# Minibinder variants against a bacterial CYTH domain-containing protein

A phenylalanine in a target loop marked the middle of this site, offering an aromatic surface among largely charged neighbours. The target was a bacterial CYTH domain-containing protein, and the binder was a helical minibinder of 90 residues.

Target sequence: MSTNLEIEYKSLLSLAEYDQLKKLFTHVTPVRQTNHYLDSKDFKLRKKKLALRIRTFDKSAEMTLKVPQEVGNIEYNIDLSLEEAQQLLGERNIVCGETDLSEICELLTARDINLEEITLIGSLTTIRYEQHLPIGLAALDKNDYLGHTDYELELEVDDSKQGKKDFFDFLDKNRVEYRFSKSKVVRFLDCLRHLRK

Starting binder: GKYRLAEREPTEEEAARYEAIKKELSKDLWYEPAGEFLEGLADQFRRKRLDSEAAARAAVRRFLDEFEEITDELIDQIVDFFAQFLEEDQ

Every structure and every verdict on binding here came from computation, not from experiment.

In the starting model, that phenylalanine, target F180, lay against binder F37 and F63. Binder helix 2 ran along target K164, F168 and Y178, while the loop after helix 1 set binder W30 against target F43, R46, L189 and R193. Each design was made from the best one so far, called the baseline, and compared with it.

## Around target F180, K182 and S183

The predicted effect of E32T on affinity was detrimental. Binder E32 had hydrogen-bonded to target S183 from the loop after helix 1, and with threonine there the binder could not be placed reliably. The shorter, branched side chain may have been unable to reach the serine. The starting binder remained the baseline.

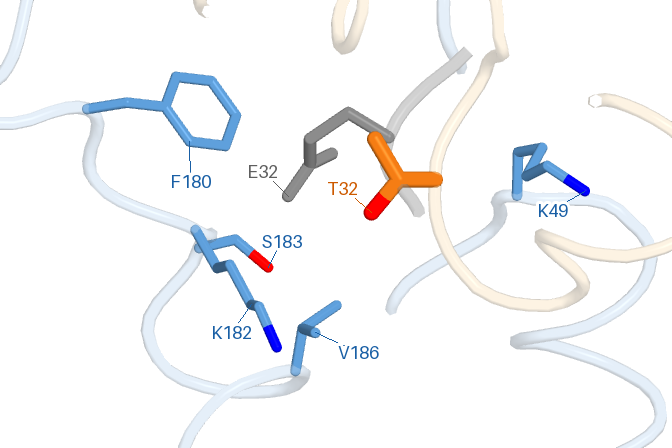
E32T is shown with the old side chain in gray, the new one in orange, and target K49, F180, K182, S183 and V186 in blue. Dashes in these pictures mark polar contacts in a single prediction; a bond that most other predictions lack is treated as absent in the text.

F37L was a probable improvement against the target, according to the prediction. In helix 2, binder F37 had rested against target F180, whereas leucine only grazed it. Less contact does not by itself explain a gain, though a smaller hydrophobic residue may have let the helix settle more comfortably. F37L was carried into the baseline.

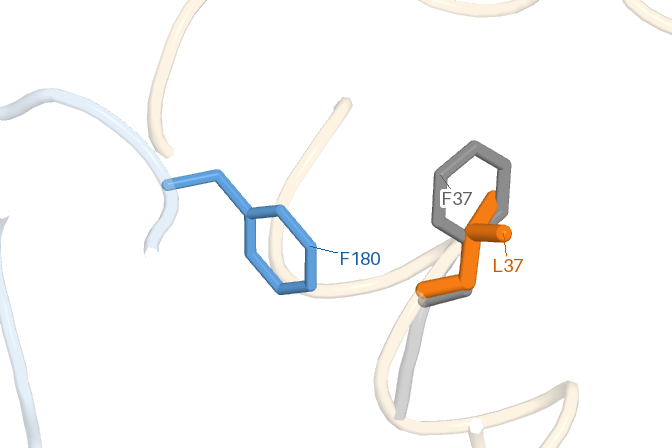
F37L is shown beside target F180.

Given E66K, predicted binding dropped. Binder E66, in helix 3, had made a backbone hydrogen bond to target K182, which the new lysine scarcely reached. Salt bridges from binder E39 to target K164 and from binder E69 to target R193 also disappeared. Reversing the charge beside a target lysine was plausibly unfavorable, and E66 was kept.

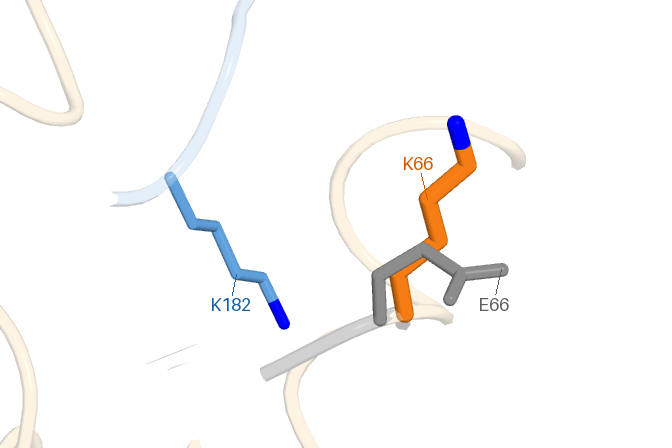
E66K is shown beside target K182.

## The loop after helix 1 and the helices facing the target

Together, Y31F and G40F were predicted to make the binder bind far worse. Binder Y31 had lain against target V186 and D190, with a backbone hydrogen bond to target R46. Binder G40, in helix 2, had just brushed target Y178 and F180. The pair removed a hydroxyl and added a bulky ring, leaving no dependable model of the complex. This design alone could not assign the blame, and neither mutation was kept.

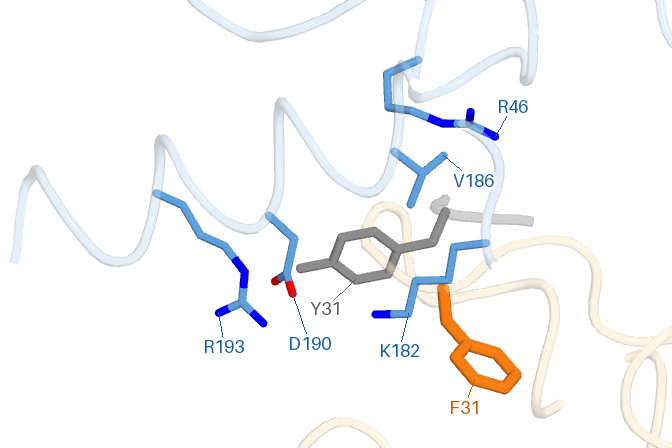
Y31F is shown with target R46, K182, V186, D190 and R193.

What L37W did to modelled binding was weaken it greatly. Binder L37 had made only glancing contact with target F180, and the tryptophan variant found no convincing placement. Since leucine had also outperformed phenylalanine, the position seemed to have little room for a large ring. Leucine stayed.

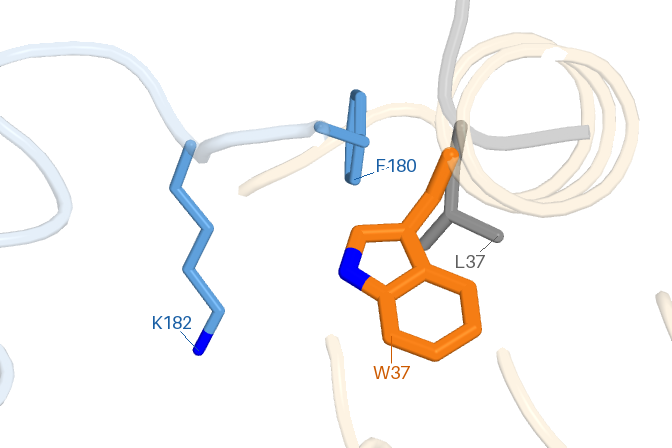
L37W is shown with target F180 and K182.

The expected effect of Y31A with L50P on affinity was detrimental. Binder A31 gave up the tyrosine's contacts and made a backbone hydrogen bond to target K49, while binder loop position 50 had no consistent target contact before or after. Other contacts shifted too: binder L37 gained packing against target F180, but binder W30 lost its packing with target R46, as did binder F67 with target K182. Either the missing ring or proline's constraint on the backbone could have been responsible, and the pair was dropped.

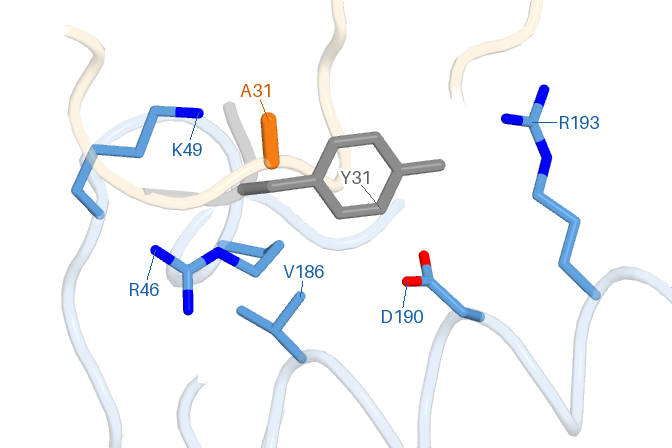
Y31A is shown with target R46, K49, V186, D190 and R193.

G40L was modelled as a probable impairment, and a large one. Binder G40 had sat lightly against target Y178 and F180, and leucine left the binding arrangement uncertain. Glycine lets a helix approach another surface very closely, so a side chain here probably obstructed that approach. The baseline was unchanged.

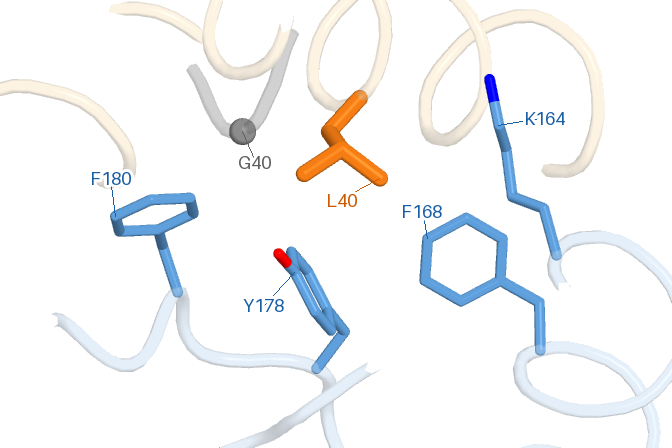
G40L is shown with target K164, F168, Y178 and F180.

## Helix 3 and its neighbours

With E66Y, computed binding fell. The tyrosine preserved the backbone hydrogen bond to target K182 and added packing against that lysine, but binder E68 lost its salt bridge to target K197. Both replacements for binder E66 had removed a negative charge, suggesting that an acid suited this basic stretch of the target. Glutamate was retained.

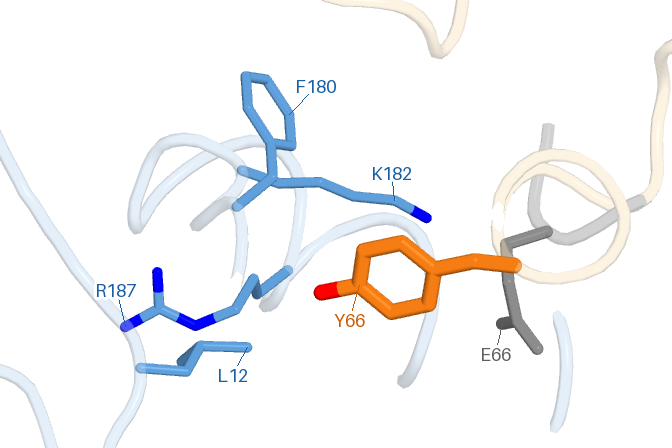
E66Y is shown with target L12, F180, K182 and R187.

L37Y combined with F67W made the binder bind worse in the prediction. Binder Y37 pressed against target F180 and K182, where leucine had only skimmed F180. In the loop after helix 3, binder W67 kept little of the phenylalanine's contact with target K182, and binder E32 lost its packing on the same lysine. The larger rings may have competed for space, but their effects were not separated. Neither was carried forward.

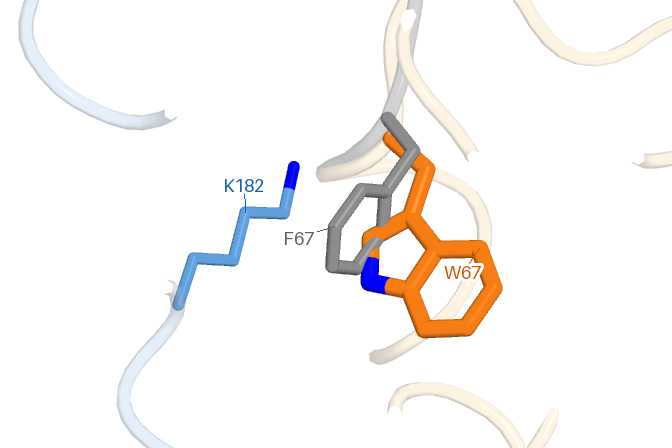
F67W is shown near target K182, with the old binder superimposed on the new pose.

What V60M did to predicted binding was strengthen it. Neither valine nor methionine at this helix 3 position made lasting contact with the target, so the contacts did not explain the result. A change in the binder's internal packing was one possibility. V60M joined F37L in the baseline.

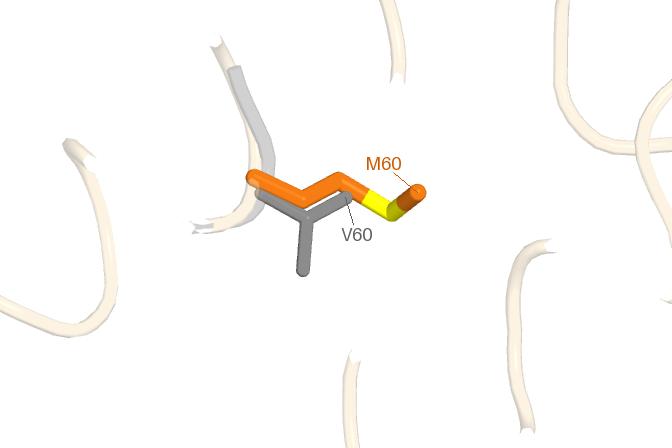
V60M is shown with no target residue near enough to be drawn.

## Helix 2 against target Y178 and F180

The computed effect of G40A on affinity was severely detrimental. Alanine packed against target Y178 and F180, which glycine had hardly touched. However, binder D43 lost its packing with target Y178, binder Q44 its hydrogen bond to the backbone of target F180, and binder L29 its backbone hydrogen bond to target K49. Even a methyl group appeared sufficient to shift the helix, and new packing by binder L37 and D43 did not compensate. Glycine stayed.

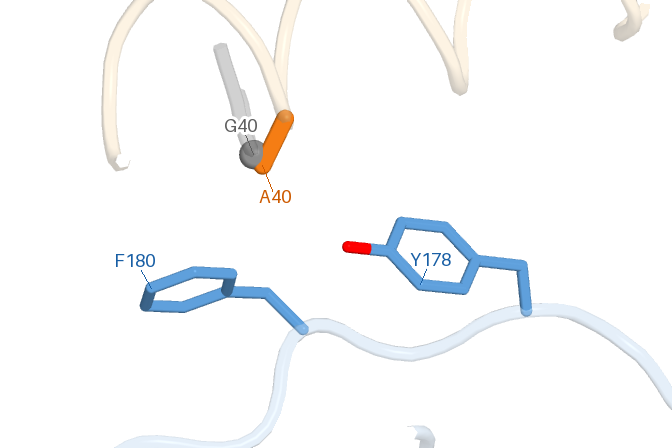
G40A is shown with target Y178 and F180.

G40F on its own was a probable major impairment in the modelling. Glycine's light contact with target Y178 and F180 gave way to a complex with no trustworthy arrangement. Alanine, leucine and phenylalanine had now all fared far worse, consistent with a lack of space. G40F could therefore have accounted for the earlier result of its pairing with Y31F. The baseline stood.

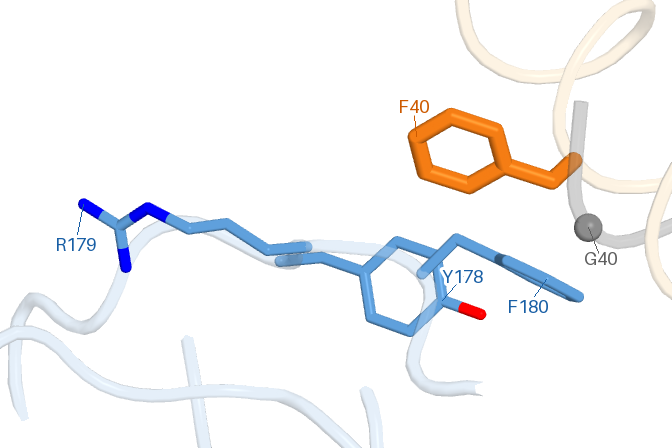
G40F is shown with target Y178, R179 and F180.

## The binder loop beside target R46 and R193

Given Y31F alone, predicted binding stayed about level. In this baseline, binder Y31 had contacted target R46, V186, D190 and R193, with a backbone hydrogen bond to R46 and a hydrogen bond to R193. Phenylalanine retained only the packing on target V186. The tyrosine's other contacts apparently contributed little on balance, and the mutation was not adopted.

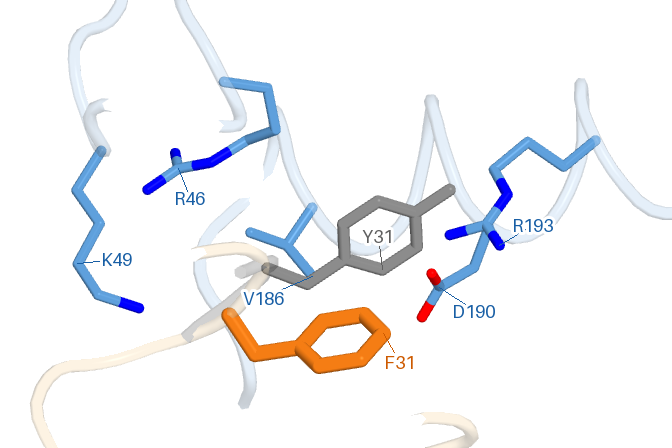
Y31F is shown with target R46, K49, V186, D190 and R193.

W30D was expected to make the binder bind far worse. Binder W30 had nestled against target F43, R46 and K47 and made a backbone hydrogen bond to target K49. Aspartate exchanged these for a salt bridge to target R193, while binder E68 lost its own bridge to that arginine. A small acid seemingly could not replace a broad ring lying against a phenylalanine and the long stems of basic side chains. Tryptophan was kept.

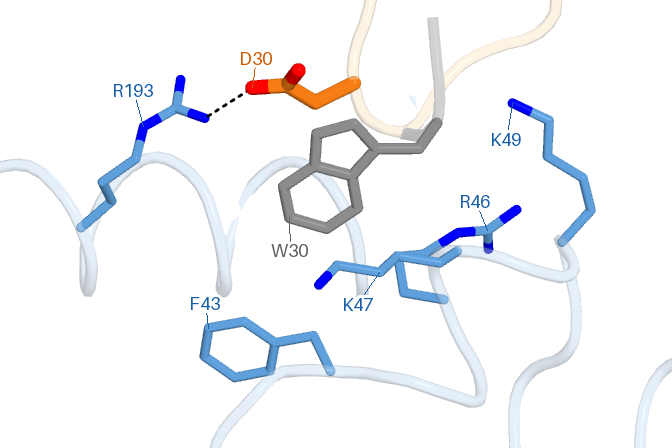
W30D is shown with target F43, R46, K47, K49 and R193.

## The far end of helix 2 and the binder's loops

What R47S did to modelled binding was leave it roughly as it was. Binder R47, in helix 2, had leaned on target F168, whereas serine merely grazed target Y178. The arginine's packing thus looked dispensable, but with no gain the baseline kept R47.

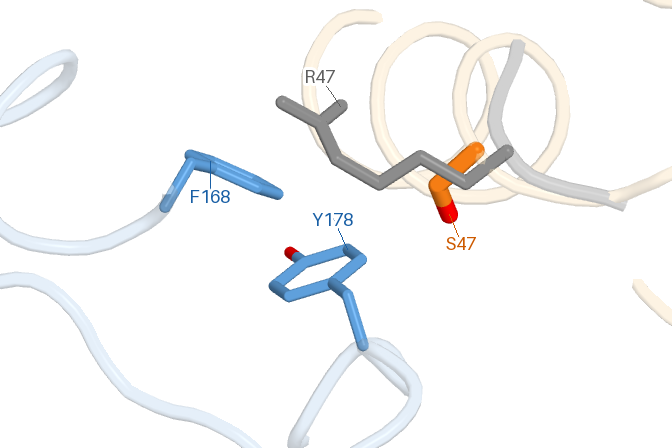
R47S is shown with target F168 and Y178.

The predicted effect of Q44R on affinity was unfavorable. Binder Q44 had packed against target Y178 and hydrogen-bonded to the backbone of target F180. Arginine kept that packing, bonded to the backbone of target Y178 instead, and formed a salt bridge with target E177. Elsewhere some packing was gained, but binder L29 and Y31 lost backbone hydrogen bonds, and binder E39 lost its bridge to target K164. The longer side chain may have drawn the binder out of register, and glutamine stayed.

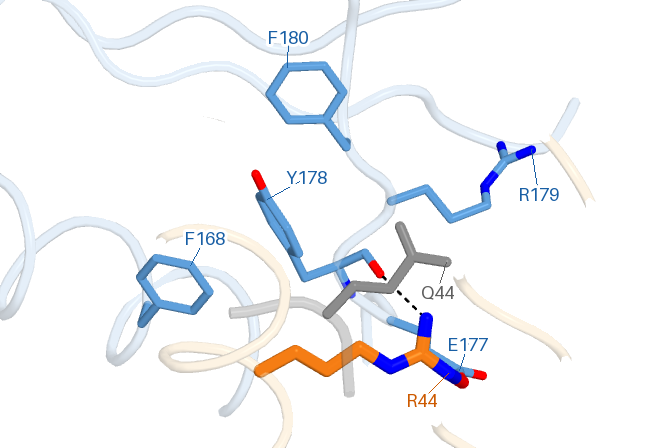
Q44R is shown with target F168, E177, Y178, R179 and F180.

D43W with E68D was computed to be a probable impairment of large size. Binder W43 lay against target K164, F168 and Y178 but lacked the aspartate's salt bridge to K164. Shortening binder E68 to aspartate reduced its bridge with target R193 to a faint contact. Lost charge pairing was a reasonable explanation, although neither mutation was tested alone. Both were discarded.

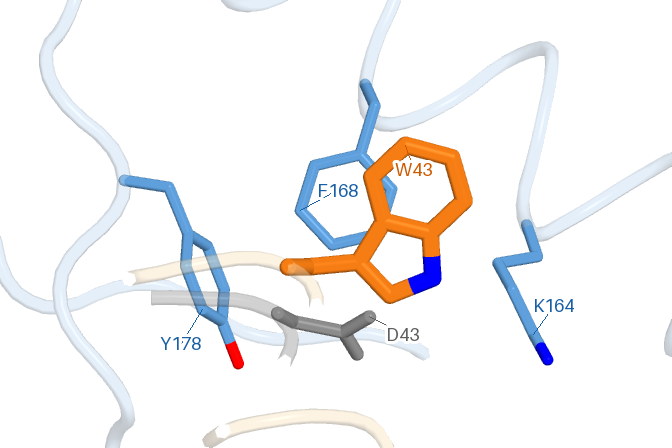
D43W is shown with target K164, F168 and Y178.

Y31A together with I75K was predicted to make the binder bind better. Of the tyrosine's contacts, binder A31 kept only packing on target V186, while binder E32 gained contact with target F180. Binder position 75, in helix 4, had no persistent target contact as either residue. The smaller side chain may have let the loop resettle, or the lysine may have acted indirectly. Y31A had fared worse alongside L50P on an earlier baseline, and neither mutation could be credited alone here. Both entered the baseline.

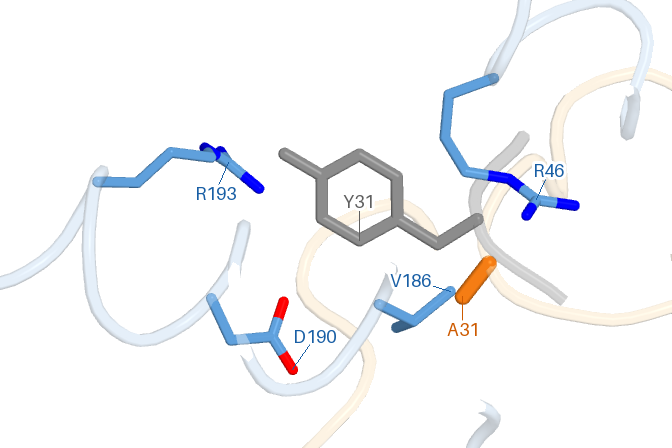
Y31A is shown with target R46, V186, D190 and R193.

## The whole interface

The best design overall carried Y31A, F37L, V60M and I75K. Its predicted binding was far better than that of the starting binder, and its interface was modelled with confidence.

Final binder: GKYRLAEREPTEEEAARYEAIKKELSKDLWAEPAGELLEGLADQFRRKRLDSEAAARAAMRRFLDEFEEITDELKDQIVDFFAQFLEEDQ

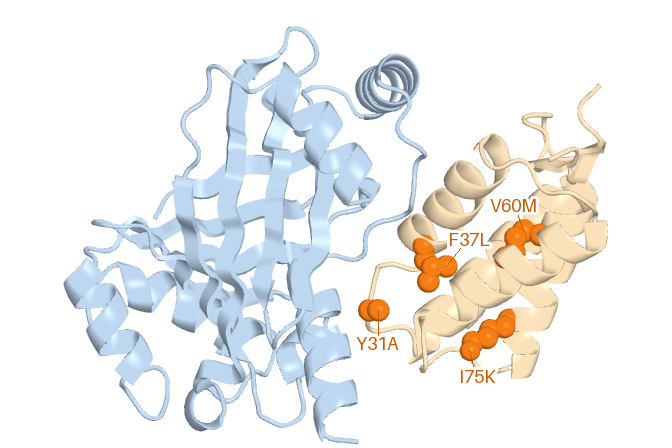
The whole final complex is shown with the target in pale blue, the binder in pale orange, and the side chains changed by Y31A, F37L, V60M and I75K as orange spheres.

The predictions favored a close fit of helix 2 against target Y178 and F180, with glycine at binder position 40 and leucine in preference to an aromatic residue at 37. Along the same helix, they favored binder Q44 bonding to the backbone of target F180, and probably binder D43 pairing with target K164. Binder F63 and F67 completed the packing around target F180, though neither was tested alone.

In the loop after helix 1, the models preferred the broad ring of binder W30 against target R46, K47 and R193, and binder E32 reaching target S183. Acidic binder residues appeared to suit the basic rim, with E66 beside target K182 and E68 pairing with target R193 and K197. Binder positions 31 and 47 could accept smaller side chains, while the contacts left the roles of binder M60 and K75 unexplained.

The changes to avoid, on these predictions, were a side chain at binder position 40, a large ring at 37, a small acid at 30, arginine at 44, and loss of the glutamates at 32 and 66. Added local contact was a poor guide when it came at the expense of hydrogen bonds and salt bridges across the interface.